# A nanobody against the strands and loops of a Bacillota cupin

The surface this nanobody covers belongs to a cupin type-2 domain-containing protein from Bacillota. Its β-strands present a hydrophobic patch of valine, leucine, isoleucine and phenylalanine side chains, bordered by histidines and charged residues. All structures and binding effects described here are computed, and would need confirming by experiment.

Target sequence: MVSTEKNELGLLFQGPNFVVVKKGGKAGEKVENHNHPEANVVFTVVKGKVDVQLNQEEQHVLTPGTVLHFNGDNFIQATLVEDSEFIVTLVHKPE

Starting nanobody: QVQLQESGGGLVQAGGSLRLSCTTSGRTSDIDIISWFRQAPGEEREFVGAIRLSGGKTDYADSVKGRFTISRDNAKNTFYLQMNSLKTEDTAVYYCAADFFGVNREREEYDYWGQGTQVTVSS

In silico complex, binder last:
């Protein structure tokens, strides 16, 4: 097989230049403010609604099917507006 | 494949100090948070403290604040839990855990866990 499928919560893939994780939580839970300067961040909501704030300033209310990209130098924090699941793909920057 | 290995546990008298180590190996560059948890016999596992690798911010449970300190060595593959002013109620198995994108530092839904190290505080 040249491919692998995964759908569980947690680390899905750790490749040579990318990481994919699937996370979930209950309404009201938070992603605390942090960044990933080694990567571009791609944030995909699968279920629910996630209120994302970049650099404690730029707000994005994300629903299933919406994909958010940002340079990992920027800080993300978020609140789960309802029970939610999302996928984060970290794409490593070139050296 | 990230591996976590705790060490430094043992028997110590109340009022004493002990330093635990969590050594990380494998593909560790994307780790976002390292946390310590503990579990006493017959109790649920509880949060002790965390360090977010972005910026080095630390956070601690109220029961250990001021007594325990989390730090990282210069080689960046070992994290320490310095435990001072130990009490008999600190007796537990201590675990380190790692997460690549944390939702809540205090939740037990971490991507990787160590096997634990026993700390016993005698009076």

Numbering runs sequentially along each chain and follows no antibody scheme. In the starting model, CDR3 puts Phe101 into a pocket lined by target Val31, His34, His36, Phe43, Ile76, Phe86 and Val88. Binder Phe100 and Val103 cover hydrophobic surface on either side. Around them, binder Asp99 and Asp111 pair with target Lys23, while binder Arg105 and Arg107 pair with target Glu32 and Glu29, respectively. CDR1 reaches target His34 and His92, and CDR2 rests against Glu32.

Each trial makes one change to the parent, meaning the best design so far, and is judged against it.

## The polar rim

In trial 1, what the R105G variant is predicted to do to binding, relative to the parent, is essentially nothing. Glycine at this CDR3 position gives up the salt bridge to target Glu32 and makes no lasting contact of its own. Elsewhere, binder Ser54 gains a hydrogen bond to the backbone of target Asn33, and binder Asp111 settles against target Leu11. The bridge may be worth little, as is common for ion pairs near solvent, or these gains may offset it. The parent keeps Arg105.

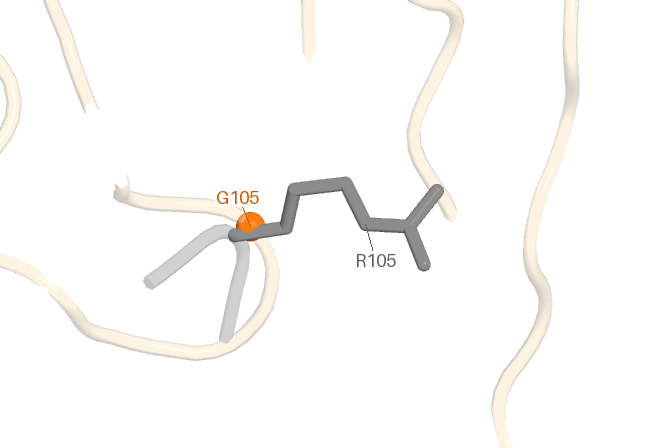
R105G with the old binder laid onto the new pose, the old side chain gray and the new residue orange; target residues, blue in other close-ups, are too distant to be drawn. Dashes in these pictures mark polar contacts in a single prediction; the text follows the consensus of the predictions, so the two can differ.

For R27Y in trial 2, the computed effect on target engagement leaves it comparable to the parent. In CDR1, Arg27 only grazes target Pro16, whereas the tyrosine lies against target His92. The backbone of binder Phe100 also picks up a hydrogen bond to target His36. An aromatic ring is a reasonable neighbour for histidine, but the added contacts bring no clear advantage, and the change is set aside.

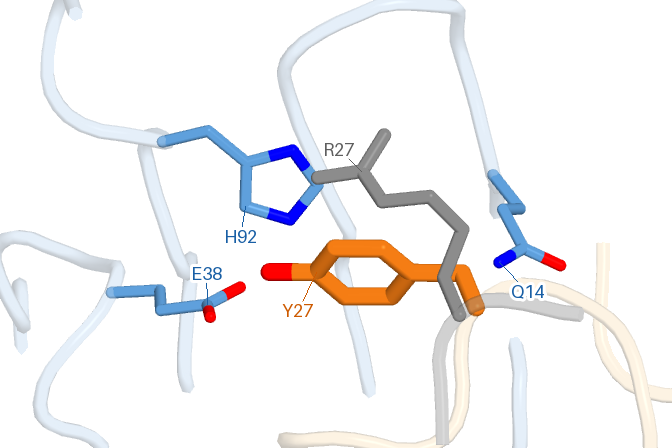
R27Y with the old binder laid onto the new pose, shown with target Gln14, Glu38 and His92.

## CDR3 in and around the pocket

In trial 3, the V103T variant's predicted affinity probably stays level with the parent's. Binder Val103 leans on target Phe86; threonine keeps that contact and also meets target Lys23 and Val31. The two side chains share a branched shape, so the likely reading is that this spot beside the pocket accepts a hydroxyl in place of a methyl without rewarding it. Valine stays.

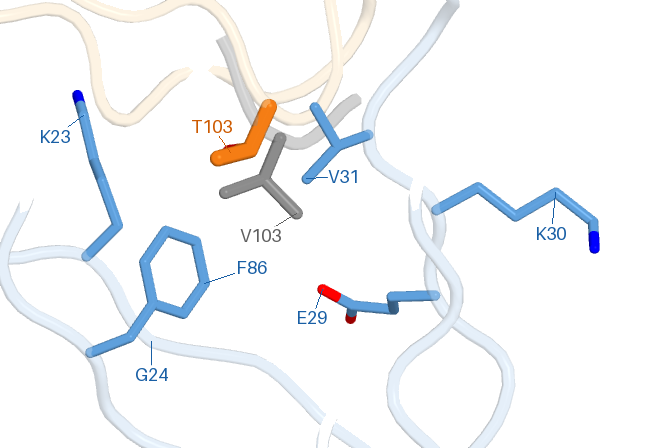
V103T among target Lys23, Gly24, Glu29, Lys30, Val31 and Phe86.

Introducing D99S in trial 4 leaves the modelled affinity about unchanged. Binder Asp99 forms a salt bridge with target Lys23, which the shorter, neutral serine scarcely reaches. Binder Phe101 also loses touch with target Ile76, Val103 with target Phe86, and Arg105 with target Glu32. The contacts alone would suggest a penalty. Perhaps binder Asp111, which also pairs with the lysine, makes the charge at 99 dispensable. The serine is not carried forward.

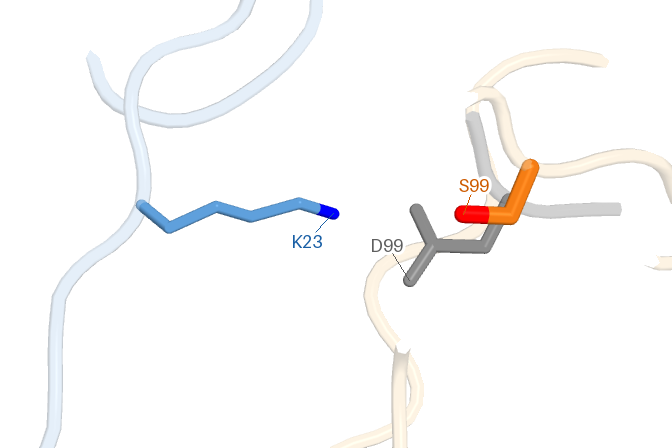
D99S beside target Lys23.

What F101W does to predicted binding in trial 5 is next to nothing. Tryptophan keeps most of the phenylalanine's pocket contacts, loses target Phe86, and extends to target Val21, Lys23, Val41 and Leu90. Its binder neighbours give ground, with Phe100 leaving target Val19 and Val103 leaving target Phe86, while binder Arg27 gains a hydrogen bond to the backbone of target Gln14. The pocket appears to have room for the larger ring, but the gains and losses may cancel. Phe101 remains.

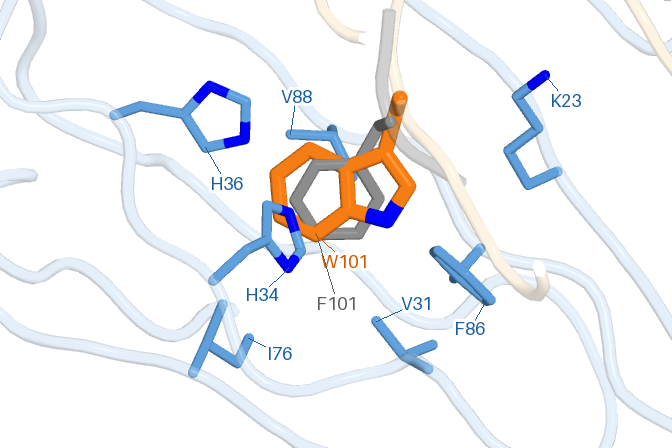
F101W with target Lys23, Val31, His34, His36, Ile76, Phe86 and Val88.

With N104Y in trial 6, modelled engagement of the target is comparable to the parent's. Binder Asn104 has no settled partner in this model. Tyrosine rests on target Gly24 and hydrogen-bonds to its backbone, which the lack of a side chain leaves accessible. Binder Asp111 gains packing against target Leu11, but the contact of Val103 with target Phe86 and the bridge from Arg105 to target Glu32 disappear. It looks like an even trade, and the parent stands.

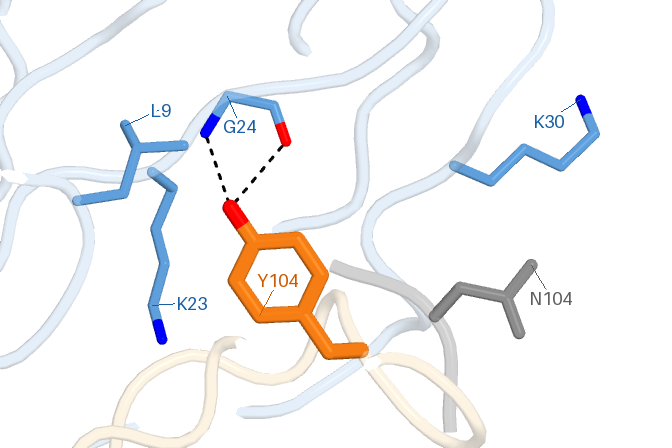
N104Y near target Leu9, Lys23, Gly24 and Lys30.

In trial 7, the D99N variant's affinity is expected to stay about level with the parent's. Asparagine keeps the aspartate's shape without its charge, so the salt bridge to target Lys23 becomes a hydrogen bond. Binder Ser54 now meets target His34, and the backbone of binder Phe100 bonds to target His36. Together with the serine result, this suggests that position 99 need not be acidic. Asp99 is retained, since neither replacement improves on it.

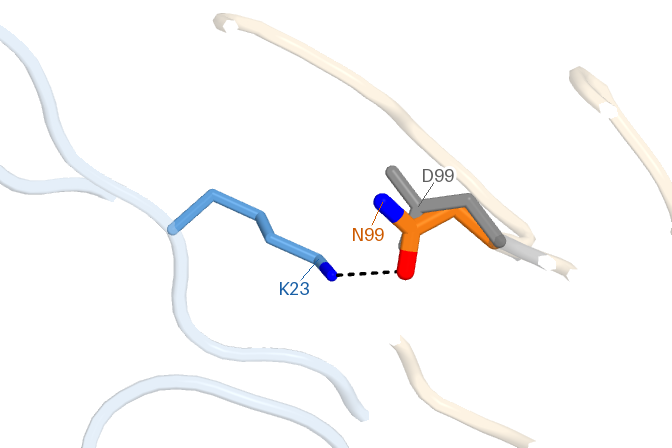
D99N beside target Lys23.

Introducing E109D in trial 8 increases the predicted affinity. Glu109, further along CDR3, only brushes target Lys23, and the aspartate makes similarly faint contact with target Leu9, Gly10 and Lys23. Nearby, binder Asp111 gains packing against target Leu11. A shorter acid may let the loop sit more comfortably, but that same packing appears in trials with no benefit, so the contacts do not fully explain the gain. This variant becomes the parent.

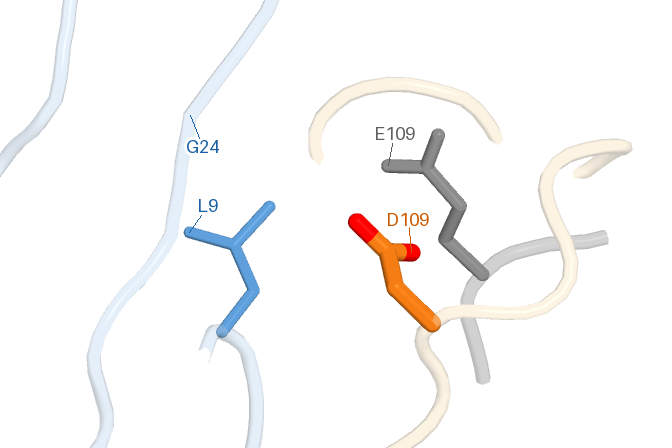
E109D with target Leu9 and Gly24.

What the F101L variant does to computed binding in trial 9 is reduce it. The parent's phenylalanine spans the pocket from target His34 and His36 to Phe86 and Val88. With leucine, the nanobody cannot be placed reliably, so there are no new contacts to interpret. Since tryptophan is tolerated, the inference is that hydrophobicity alone is insufficient and the pocket prefers a broad, flat ring. Phe101 is kept.

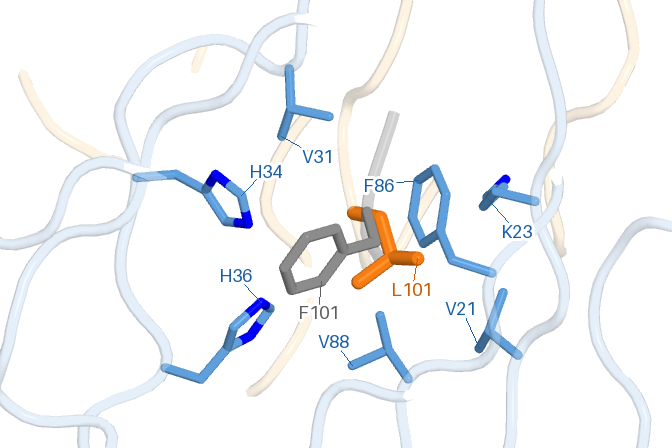
F101L with target Val21, Lys23, Val31, His34, His36, Phe86 and Val88.

For N104F in trial 10, predicted target engagement is much the same as the parent's. In this parent, binder Asn104 hydrogen-bonds to target Glu29; phenylalanine instead lies against target Gly25, Glu29, Lys30 and Leu80. CDR1 changes partners too, gaining contacts with target Gln14 and Gly15 while losing packing against His34, Leu90 and His92. As with tyrosine, a ring at 104 seems to gain surface locally at a cost elsewhere. Asparagine stays.

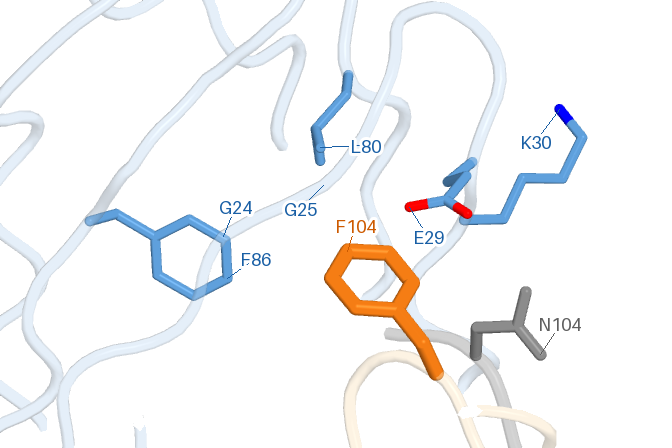
N104F among target Gly24, Gly25, Glu29, Lys30, Leu80 and Phe86.

## The target loop from Glu32 to His36

In trial 11, the S54E variant's modelled affinity rises above the parent's. Ser54 in CDR2 touches target His34, whereas the glutamate holds no persistent contact. Its neighbour Arg52 gains a hydrogen bond to the backbone of target Asn33, binder Val103 meets target Lys30, and binder Asp111 loses its packing against target Leu11. The benefit may be indirect, perhaps through the acid helping to orient Arg52, though the contacts do not establish this. Glu54 joins Asp109 in the new parent.

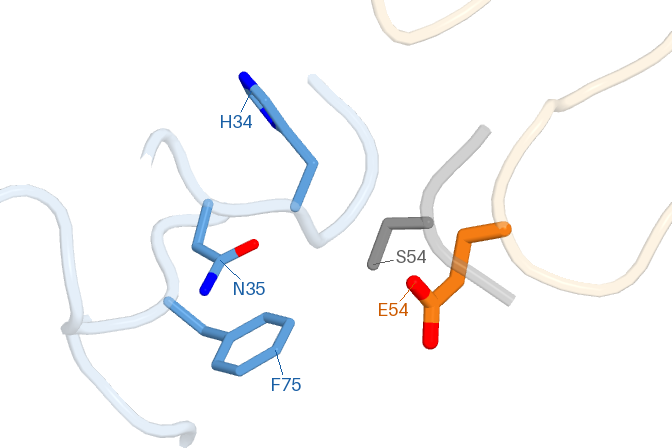
S54E near target His34, Asn35 and Phe75.

Introducing R105F in trial 12 sharply decreases the predicted affinity. The salt bridge to target Glu32 goes, the ring finds no stable partner, and the nanobody shifts on the target. Binder Arg27 loses its bridge to target Glu38, Arg52 its bond to target Asn33, and Phe100 its contact with target Val21. Glycine removes the same charge harmlessly in an earlier parent, so the bulky ring and the accompanying displacement are the likelier cause. The change is dropped.

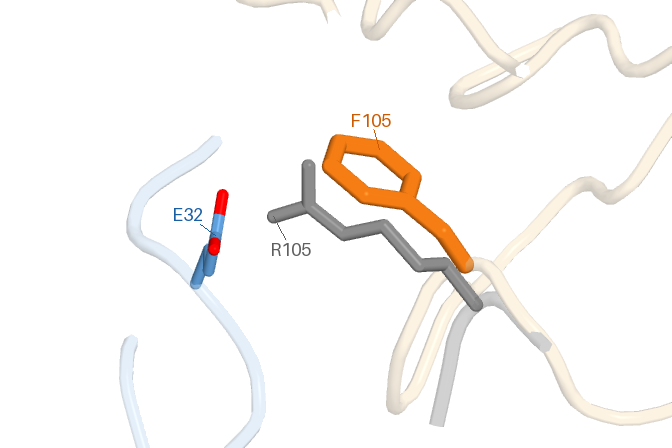
R105F beside target Glu32.

What F101Y is computed to do to binding in trial 13 is reduce it greatly. The parent's Phe101 sits against His34 and His36 of this target loop, and against Val41, Phe43, Ile76, Phe86 and Val88 in the rest of the pocket. The tyrosine variant yields no trustworthy binding arrangement. Size alone is a poor explanation, given that tryptophan fits. More plausibly, the hydroxyl at the ring's tip would be buried without a suitable hydrogen-bond partner. The parent is unchanged.

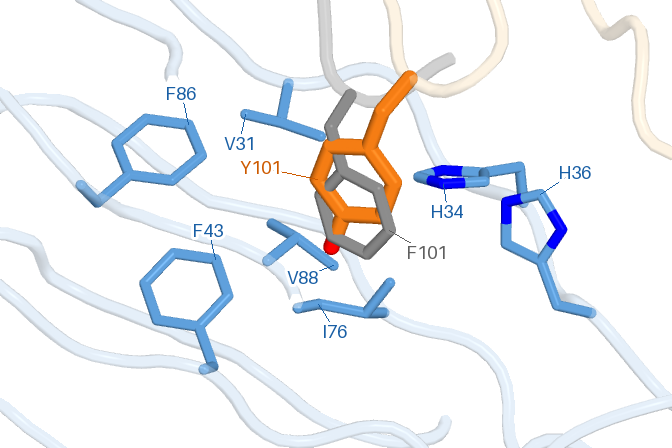
F101Y with target Val31, His34, His36, Phe43, Ile76, Phe86 and Val88.

## CDR1 and the target's N-terminal stretch

With R27S in trial 14, predicted engagement is far weaker than the parent's. Binder Arg27, marginal in the starting model, here forms a salt bridge with target Glu38 and both hydrogen-bonds to and lies against target His92. Serine merely skims target Gln14. Also lost are the contacts of binder Gln1 with target Gln14, Ser29 with target Glu38, and Arg52 with target Asn33. Tyrosine reaches His92 and is tolerated, albeit in a different parent, so reach may matter here as much as charge. Arg27 stays.

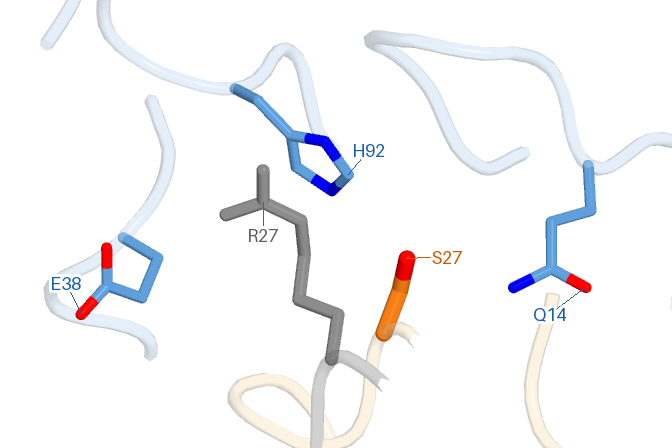
R27S with target Gln14, Glu38 and His92.

In trial 15, the D111R variant's expected affinity sinks far below the parent's. Near the end of CDR3, Asp111 hydrogen-bonds to the backbone of target Leu11, touches target Val21 and pairs with target Lys23. With arginine, the model settles on no dependable complex. A long cation would presumably repel the lysine and could not accept a backbone hydrogen bond as a carboxylate can. The aspartate is kept.

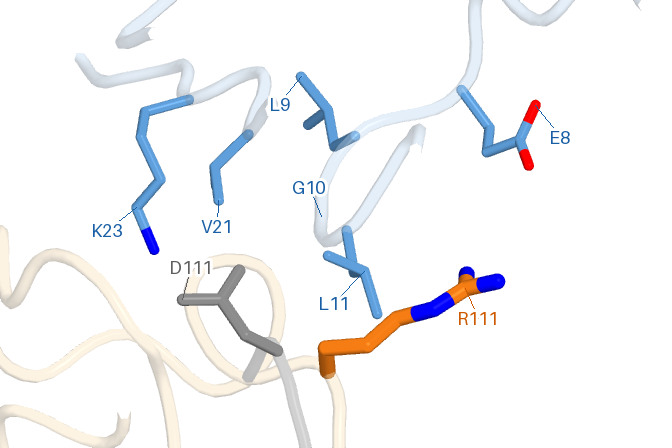
D111R among target Glu8, Leu9, Gly10, Leu11, Val21 and Lys23.

## The flanks of the pocket

Introducing F100L in trial 16 greatly increases the predicted affinity. Binder Phe100 lies across target Val19, Val21, His36 and Leu90, with its backbone bonded to target Lys23. Leucine touches only Val19, and its backbone bonds to His36 instead. Binder Phe101 gains contact with target Lys23, Asp111 with target Gly10, and Arg52 with the backbone of target Glu32, while Val103 leaves target Lys30. The smaller side chain covers less surface, but may allow the surrounding loop to seat better. This variant becomes the parent.

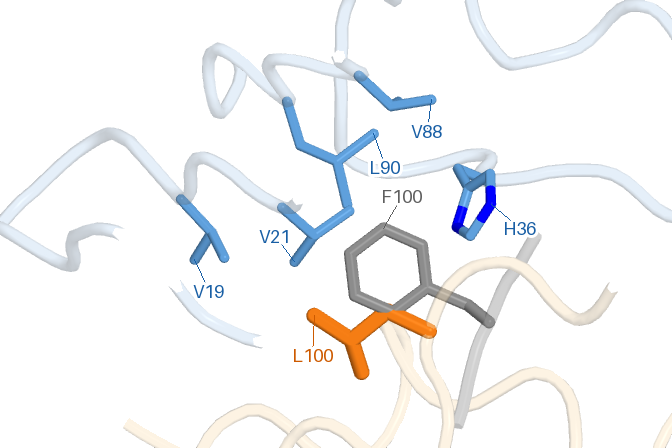
F100L with target Val19, Val21, His36, Val88 and Leu90.

In trial 17, what R105V does to modelled binding is improve it. Valine gives up the salt bridge to target Glu32 and has no consistent contact of its own. Binder Arg52 also loses its salt bridge to Glu32 and its hydrogen bond to that residue's backbone. These losses do not explain an improvement. One possibility, consistent with the glycine and phenylalanine results, is that a compact, branched residue steadies CDR3 without the bulk of a ring. The change is kept.

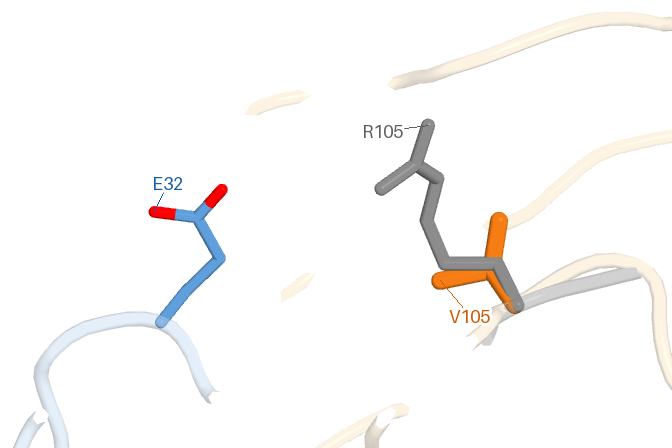
R105V beside target Glu32.

## The whole interface

The best design of the series is S54E+F100L+R105V+E109D. It is predicted to bind far better than the starting nanobody, and its interface is modelled with confidence.

Final sequence: QVQLQESGGGLVQAGGSLRLSCTTSGRTSDIDIISWFRQAPGEEREFVGAIRLEGGKTDYADSVKGRFTISRDNAKNTFYLQMNSLKTEDTAVYYCAADLFGVNVEREDYDYWGQGTQVTVSS

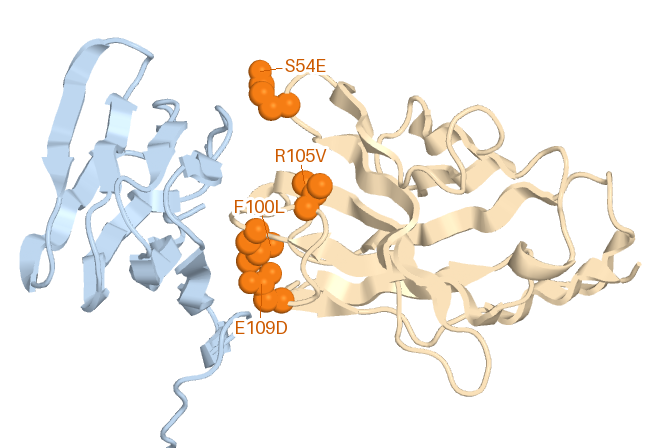
The whole final complex, with the target pale blue, the binder pale orange and the side chains that differ from the start as orange spheres.

The predictions favor a binder built around an aromatic ring at position 101, set in the pocket between the target's histidines and its hydrophobic strands. Phenylalanine serves well and tryptophan is comparable. Next door at 100, leucine against target Val19 is much preferred to phenylalanine.

Around that core, they favor an aspartate at 111 to meet target Lys23 and the Leu11 backbone, and a long side chain at 27, where arginine reaches target Glu38 and His92. Aspartate is preferred at 109 and glutamate at 54; in the final model the former rests on target Leu9 and the latter on target His34 and Phe75. Position 105 does best with valine and needs no salt bridge. Positions 99, 103 and 104 tolerate the replacements tried, and extra contacts there bring no predicted gain.

The changes to avoid, on these predictions, are leucine or tyrosine at 101, a reversal of charge at 111, shortening 27 to serine, and a bulky ring at 105.